Client: What surface does the binder cover on this target, a cation efflux protein cytoplasmic domain-containing protein from the PVC group?

Consultant: It covers a largely hydrophobic helical patch and the edge of a neighboring strand, using two helices and a strand of its own. Both the complexes and the binding outcomes are computed, not measured.

Client: The target sequence is: MKPIDFVGAWQFTLKHFLQSFLEVAFPVIAAVIDWKVPPVSLDKELQEILPDAQPDPERFDKLIRFRLISGLDACLWIHFEFSNQPDPDLEDRLNDRCQRFFDRFGVGVTHVTVLAGEK

The starting binder, a 66-residue minibinder and our first parent sequence, is: PTEVQRAARELFDMRRRIARANGVDPDLFIYELPEGPERDRQALEQVKDALRKFIRPLGIRVRAYN

A model of the two together, with the target as the first chain:
């Protein structure tokens, strides 16, 4: 019997049910996205920010650009991070990555983290 | 079953397996796939219900930072 991968289960959810996930987890964010415009995976841009990442079955990162309903060509960049491991340096690491995204692409990025709970 | 319904079933199966491994009642994630012209929309509502049940009892921390 193979154990179910926590990270892989979230990767599947993001791939097939992105809108549903955001509607559940962040309904205010989901409400400002124009879901008639397909979200765009920004894999090349993410690789520029995270180029030294070793393959890690306990972590998954995805960068997605969404169009906003404002009608002003406004976009929202969300960096999703799923992890099965605790991260005591989370805020410092997120601040560093936010700065890297802004320095490289001139945009503010929303970071969404989904961490396995500590029991 | 449609592609949406097939993906929904797989999502439910994954959540059931994780729930069992963590001492959460796996029967919370059993759904009867709907039939009829609204079946994809109804399956998406089931997916959202499953995700709500999965996040809270497993202590999963979901946060957003700007």
């Amino acid at each position: 019997m193979k154990p179910i991968d926590f990270v892989g289960a979230w990767q599947f959810t993001l791939k097939h049910f992105l809108q549903s996930f955001l509607e559940v987890a962040f309904p205010v964010i989901a409400a400002v996205i124009d879901w008639k415009v397909p979200p765009v995976s920004l894999d090349k841009e993410l690789q520029e920010i995270l180029p030294d990442a070793q393959p890690d079955p306990e972590r998954f990162d995805k960068l997605i650009r969404f169009r906003l309903i404002s009608g002003l060509d406004a976009c929202l960049w969300i960096h999703f991070e799923f992890s099965n491991q605790p991260d005591p340096d989370l805020e410092d690491r997120l601040n560093d990555r936010c700065q890297r995204f802004f320095d490289r692409f001139g945009v503010g990025v929303t970071h969404v983290t989904v961490l396995a709970g500590e029991k | 079953p449609t592609e949406v319904q097939r993906a929904a079933r797989e999502l439910f199966d994954m959540r059931r397996r994780i729930a069992r491994a963590n001492g959460v009642d796996p029967d919370l994630f059993i759904y009867e796939l709907p039939e009829g012209p609204e079946r994809d929309r109804q399956a998406l509502e089931q997916v959202k219900d499953a995700l709500r049940k999965f996040i809270r009892p497993l202590g999963i921390r979901v946060r957003a930072y700007n």

Does replacing its lysine 48 with asparagine and tyrosine 65 with serine give tighter binding?

Consultant: No, the prediction is much weaker binding. On the binder's second helix, Lys48 forms a salt bridge with target Glu23 and touches Ser20 and Val24. Asparagine hydrogen-bonds to Ser20 but loses the bridge. On the binder's strand, serine keeps the backbone hydrogen bond to target His111 but loses tyrosine's packing against Leu94 and His111. Either loss could be responsible.

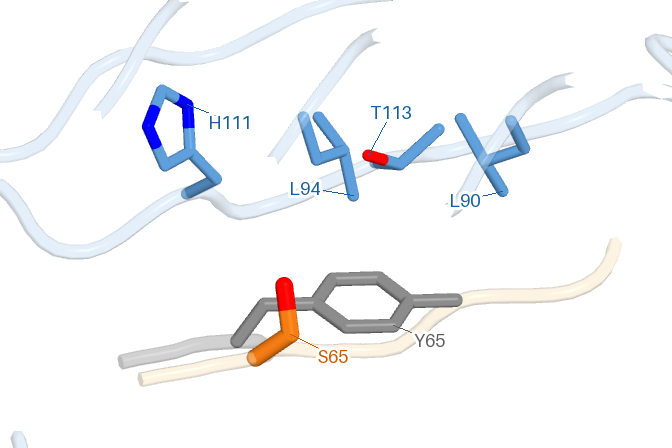
Tyrosine 65 to serine, with the old side chain gray, the new one orange, and target Leu94 and His111 blue. In every panel, a dashed line is a polar contact in that particular model; only those that persist from model to model count as bonds in the text.

Client: Does lysine 48 to valine, with arginine 63 to tyrosine, weaken or strengthen the association?

Consultant: It weakens it greatly in the prediction, which yields no reliable complex. Valine cannot form the salt bridge to target Glu23, while binder Arg63 pairs through its backbone with target Thr113. Losing lysine again is suggestive, but tyrosine may contribute.

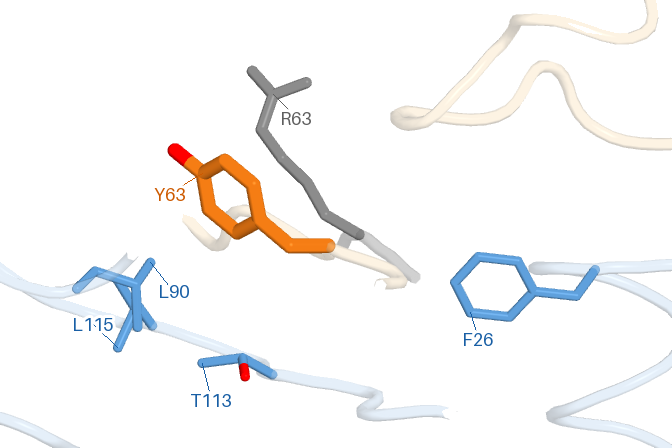
Arginine 63 to tyrosine, near target Thr113 and Leu115.

Client: Is leucine 11 to alanine, with leucine 51 to methionine, worth pursuing?

Consultant: Not for binding, which is predicted to be unchanged. On the binder's first helix, Leu11 touches target Phe12, Thr13 and Phe17; alanine reaches only Phe12. Methionine at 51 keeps target Thr13 and Phe21, trading Trp10 for Ser20 and Val24. Its flexible hydrophobic chain may simply fit the patch differently.

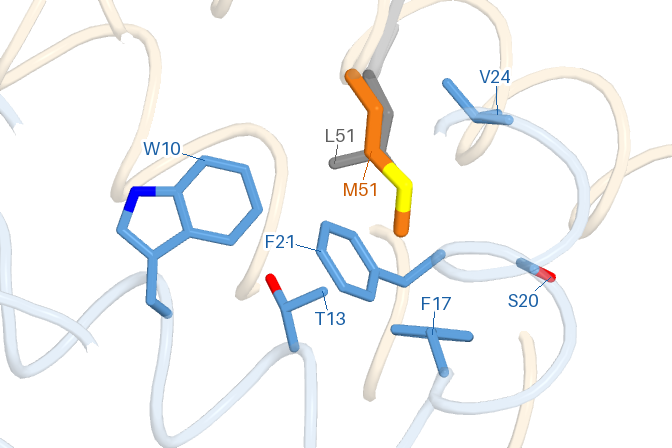
Leucine 51 to methionine, among target Trp10, Thr13, Ser20, Phe21 and Val24.

Client: What would arginine 17 to glutamate do to target engagement?

Consultant: Probably nothing. Binder Arg17 only grazes target Met1 and Ile4, and glutamate makes no lasting contact, so the charge reversal seems too peripheral to matter.

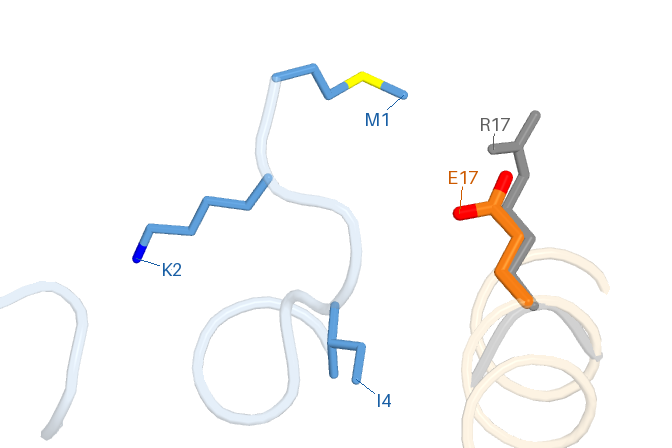
Arginine 17 to glutamate, near target Met1 and Ile4.

Client: Does asparagine 66 to histidine bind more tightly than the parent sequence?

Consultant: No, just as tightly in the model. Both polar side chains let the binder's last residue hydrogen-bond to target Thr110.

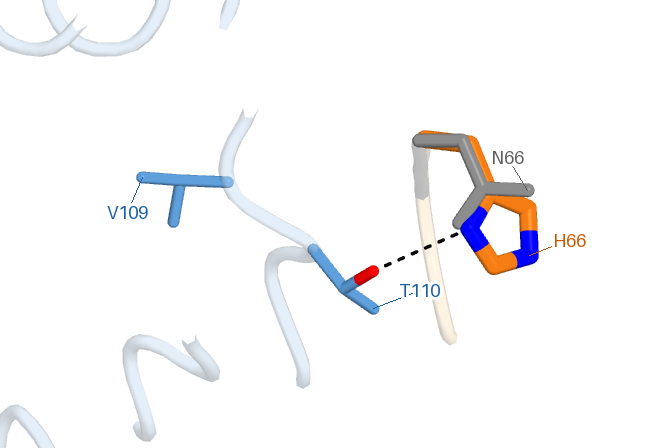
Asparagine 66 to histidine, beside target Val109 and Thr110.

Client: Does asparagine 22 to aspartate weaken or strengthen the association?

Consultant: It is expected to do neither. Binder Asn22 brushes target Lys119, but aspartate forms no stable salt bridge there, despite the complementary charge.

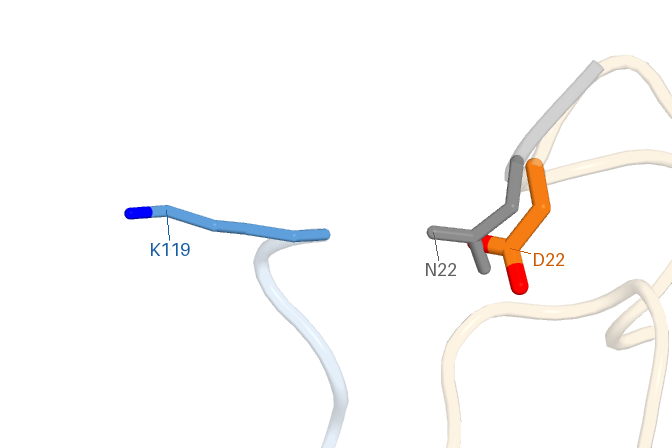
Asparagine 22 to aspartate, near target Lys119.

Client: Is phenylalanine 54 to tyrosine worth pursuing?

Consultant: Not for binding; the prediction stays level. Either ring rests against target Trp10 from the binder's second helix, and the added hydroxyl gains no interaction.

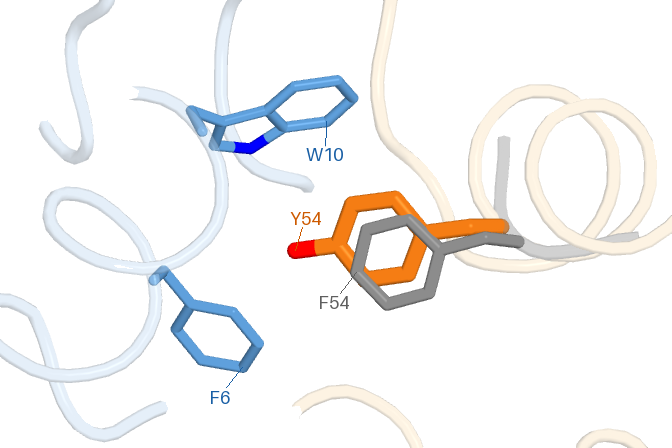
Phenylalanine 54 to tyrosine, beside target Phe6 and Trp10.

Client: How would alanine 64 to glycine affect engagement?

Consultant: Probably no change. Ala64, on the binder's strand, touches target Phe26, whereas glycine merely skims His111. That methyl contact appears dispensable.

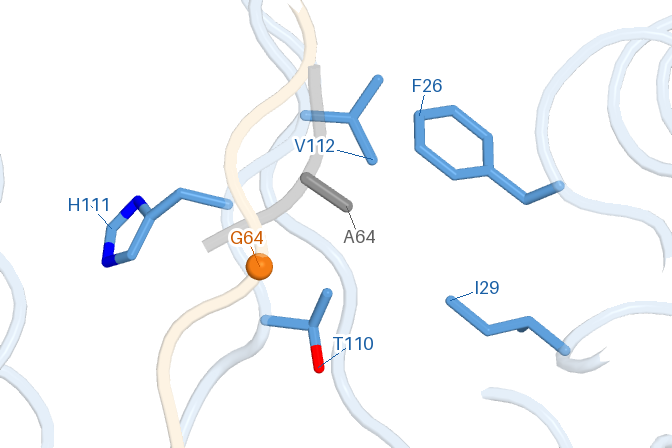
Alanine 64 to glycine, near target Phe26 and His111.

Client: Does the mutant with leucine 11 to arginine and valine 47 to tryptophan bind more tightly?

Consultant: No, far less tightly by prediction, with no dependable bound arrangement. In the parent sequence, both residues meet target Phe17, from different helices. Tryptophan may overcrowd that space, or arginine may bury a charge there; this pair cannot separate the two.

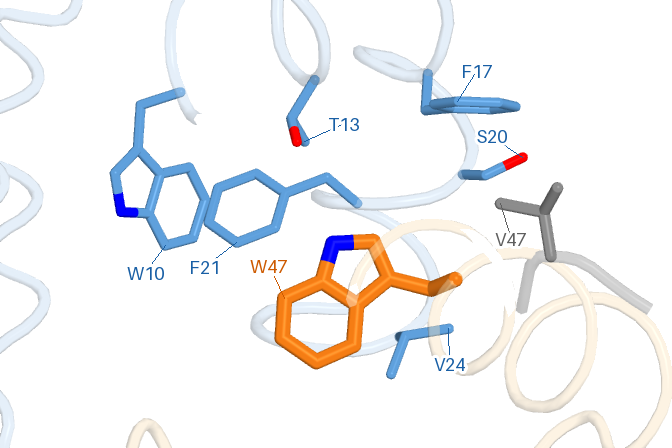
Valine 47 to tryptophan, near target Thr13, Phe17 and Phe21.

Client: Does methionine 14 to glutamine, with glutamate 32 to proline, weaken or strengthen the association?

Consultant: It strengthens it in the model, so this mutant becomes the parent sequence. Glutamine, on the binder's first helix, keeps methionine's contacts with target Ala9 and Phe12. Position 32 lies in a loop, with no persistent target contact before or after. Some contacts elsewhere even disappear, so the interface does not explain the gain. Proline might stiffen the loop, but neither replacement can be credited alone.

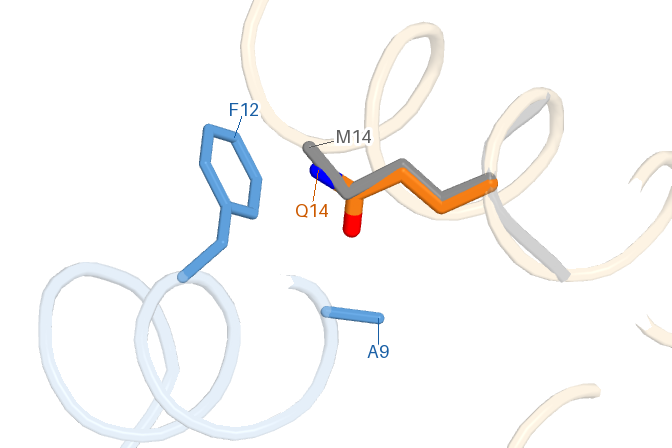
Methionine 14 to glutamine, beside target Ala9 and Phe12.

Client: Is proline 57 to glutamate worth pursuing?

Consultant: Yes, it is predicted to bind better, and it joins the parent sequence. Neither residue holds a contact with the target, so any explanation is indirect. Position 57 lies late in the binder's second helix, where glutamate restores the backbone hydrogen-bond donor that proline lacks, possibly steadying the helix.

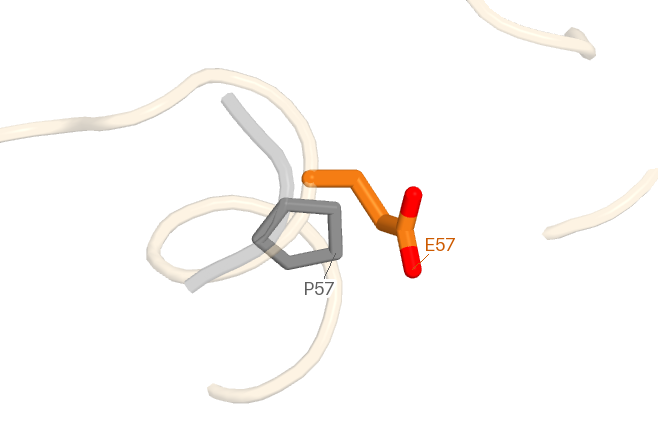
Proline 57 to glutamate, with no target residue close enough to show.

Client: What should I expect from isoleucine 55 to arginine?

Consultant: Probably much weaker engagement. Ile55, on the binder's second helix, lies against target Trp10. Arginine gives that up and hydrogen-bonds to the backbone of target Val24 instead. That bond apparently cannot compensate for putting a long, charged side chain in a hydrophobic site.

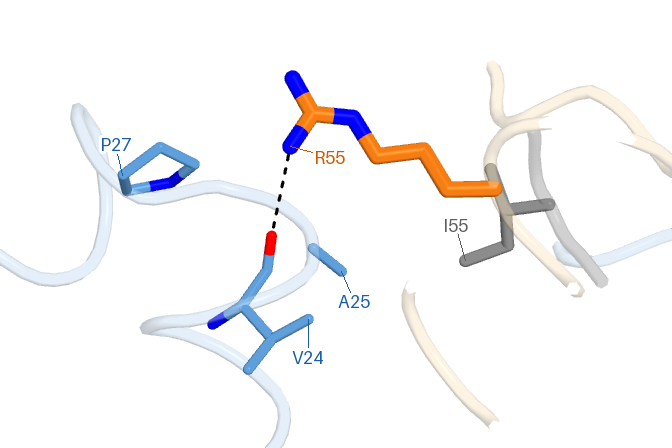
Isoleucine 55 to arginine, with the old binder overlaid on the new pose, near target Val24, Ala25 and Pro27.

Client: Does arginine 61 to serine bind more tightly?

Consultant: No, computed binding is about equal. This strand position hydrogen-bonds to target Leu115 backbone to backbone, which serine also manages.

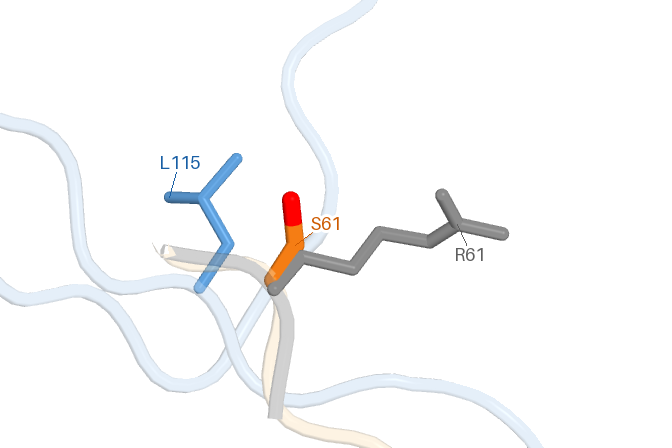
Arginine 61 to serine, beside target Leu115.

Client: Does glutamate 10 to aspartate, with isoleucine 60 to leucine, weaken or strengthen the association?

Consultant: Neither, according to the prediction. Aspartate still touches target Phe12. Leucine, in the loop before the binder's strand, keeps target Phe6 and adds Trp10. Both replacements preserve the original chemistry, and the extra contact brings no evident benefit.

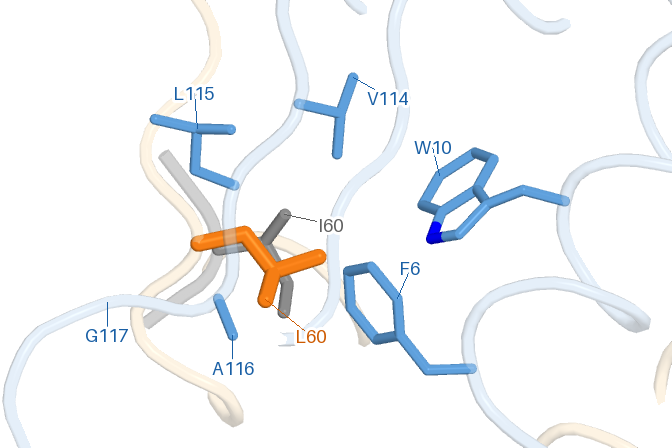
Isoleucine 60 to leucine, near target Phe6 and Trp10.

Client: Is arginine 15 to leucine, with tyrosine 65 to histidine, worth pursuing?

Consultant: Not for binding, where no change is predicted. Leucine loses arginine's hydrogen bond to target Thr13. Histidine retains tyrosine's contacts with target Leu94 and His111, including the backbone bond, and hydrogen-bonds to Thr113. Unlike the earlier serine, it keeps a ring there, which may be enough, although opposing effects could be cancelling.

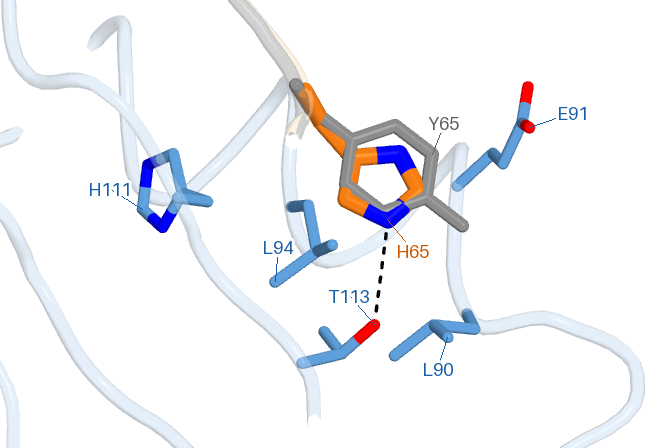
Tyrosine 65 to histidine, among target Leu94, His111 and Thr113.

Client: What is the consequence of alanine 8 to serine?

Consultant: Probably no change in engagement. Both small residues sit on the binder's first helix at the fringe of target Phe17, hardly reaching it.

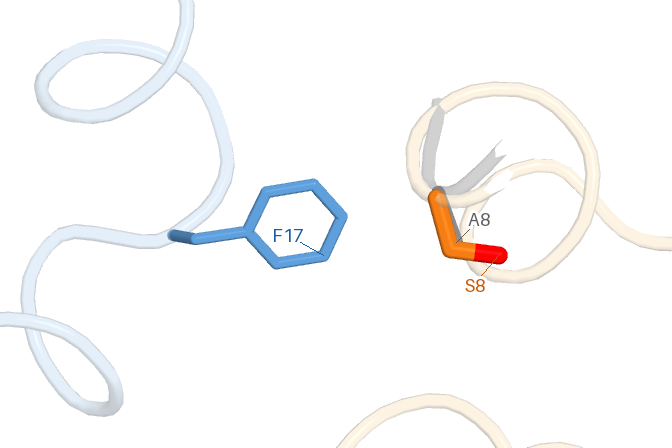
Alanine 8 to serine, near target Phe17.

Client: Does alanine 64 to valine bind more tightly?

Consultant: No, it is modelled as equally tight. Valine touches target Phe26, as alanine does. With glycine also neutral, this position seems indifferent among these smaller side chains.

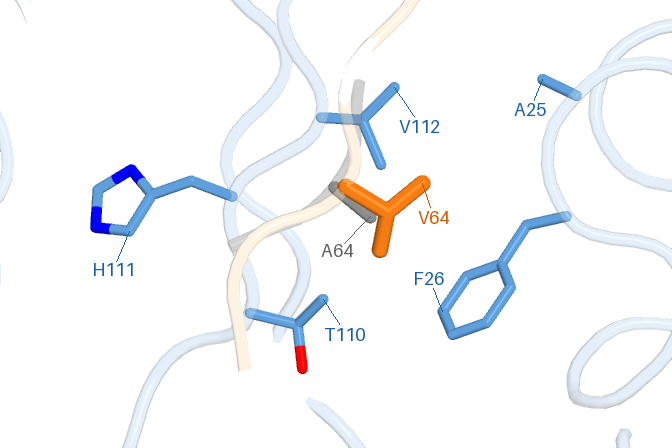
Alanine 64 to valine, near target Phe26 and His111.

Client: Does glutamate 3 to tyrosine, with leucine 11 to aspartate, weaken or strengthen the association?

Consultant: The model says neither. Glutamate scarcely reaches target His16, while tyrosine leans on it and forms a hydrogen bond. Aspartate keeps leucine's contact with target Phe17, adds Phe12 and hydrogen-bonds to Thr13. Position 11 can therefore accommodate a charge, at least in this pairing, which shifts suspicion toward tryptophan 47 in the earlier mutant.

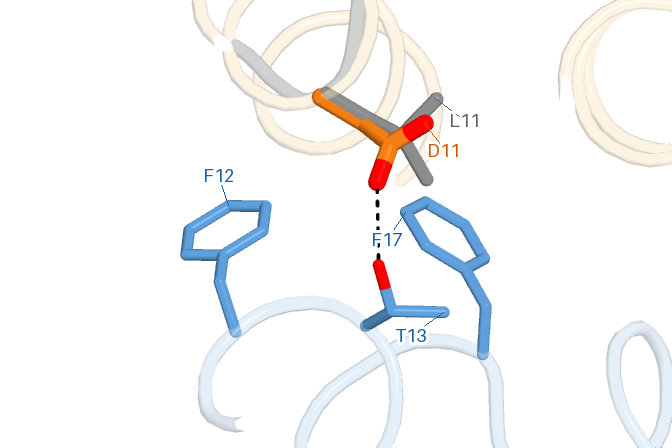
Leucine 11 to aspartate, among target Phe12, Thr13 and Phe17.

Client: Is leucine 11 to isoleucine, with leucine 44 to threonine, worth pursuing?

Consultant: Not for binding, which is expected to stay the same. Isoleucine keeps target Thr13 and Phe17 and adds Phe12. On the binder's second helix, the shorter threonine largely gives up leucine's contact with target Phe17. The other binder residues around that ring may cover it adequately.

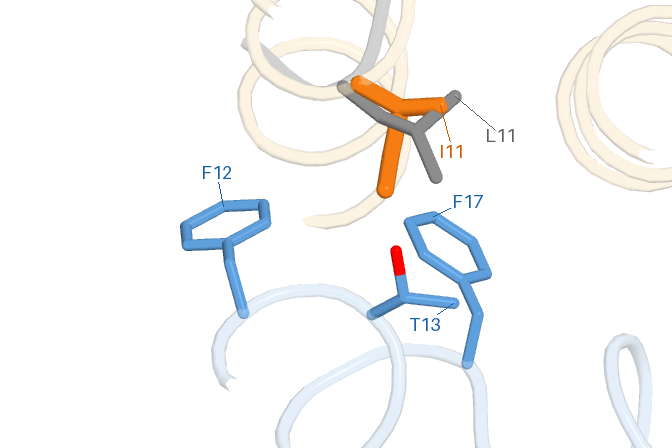
Leucine 11 to isoleucine, among target Phe12, Thr13 and Phe17.

Client: Which design comes out best overall?

Consultant: The one carrying methionine 14 to glutamine, glutamate 32 to proline and proline 57 to glutamate. It is predicted to bind far better than the starting binder, with a confidently modelled interface.

Its sequence is: PTEVQRAARELFDQRRRIARANGVDPDLFIYPLPEGPERDRQALEQVKDALRKFIRELGIRVRAYN

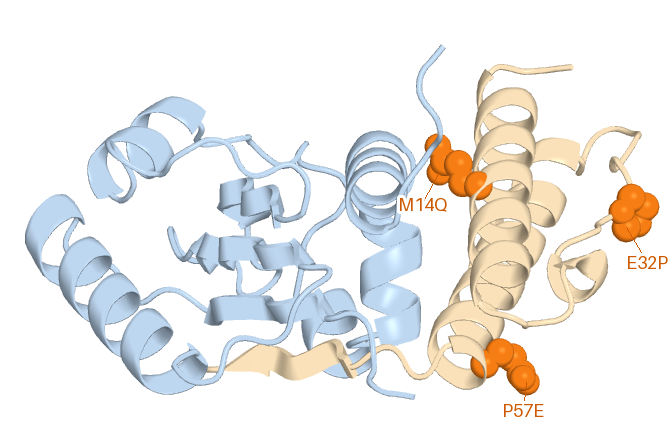
The final complex, with the target pale blue, the binder pale orange, and side chains that differ from the start as orange spheres.

Client: So what does this target want from a binder?

Consultant: The predictions favor hydrophobic coverage of target Trp10, Phe17 and Phe21, supplied by the binder's Val47, Leu51, Phe54 and Ile55. Methionine at 51 and tyrosine at 54 are tolerated. They also favor keeping binder Lys48 opposite target Glu23, though that position is only ever changed alongside another.

On the binder's strand, positions 61, 63 and 65 pair through their backbones with target Leu115, Thr113 and His111. Val62 covers target Phe26 and Val114, and a ring at 65 appears to suit Leu94. Binder positions 11, 61 and 64 allow more freedom.

The predicted gains come with glutamine 14 and proline 32 together, and with glutamate in place of the helical proline 57, so the binder's own shape may matter as much as added contacts. Avoid arginine at 55, and be wary of tryptophan at 47, of removing the lysine at 48, and of shrinking the side chain at 65 to serine.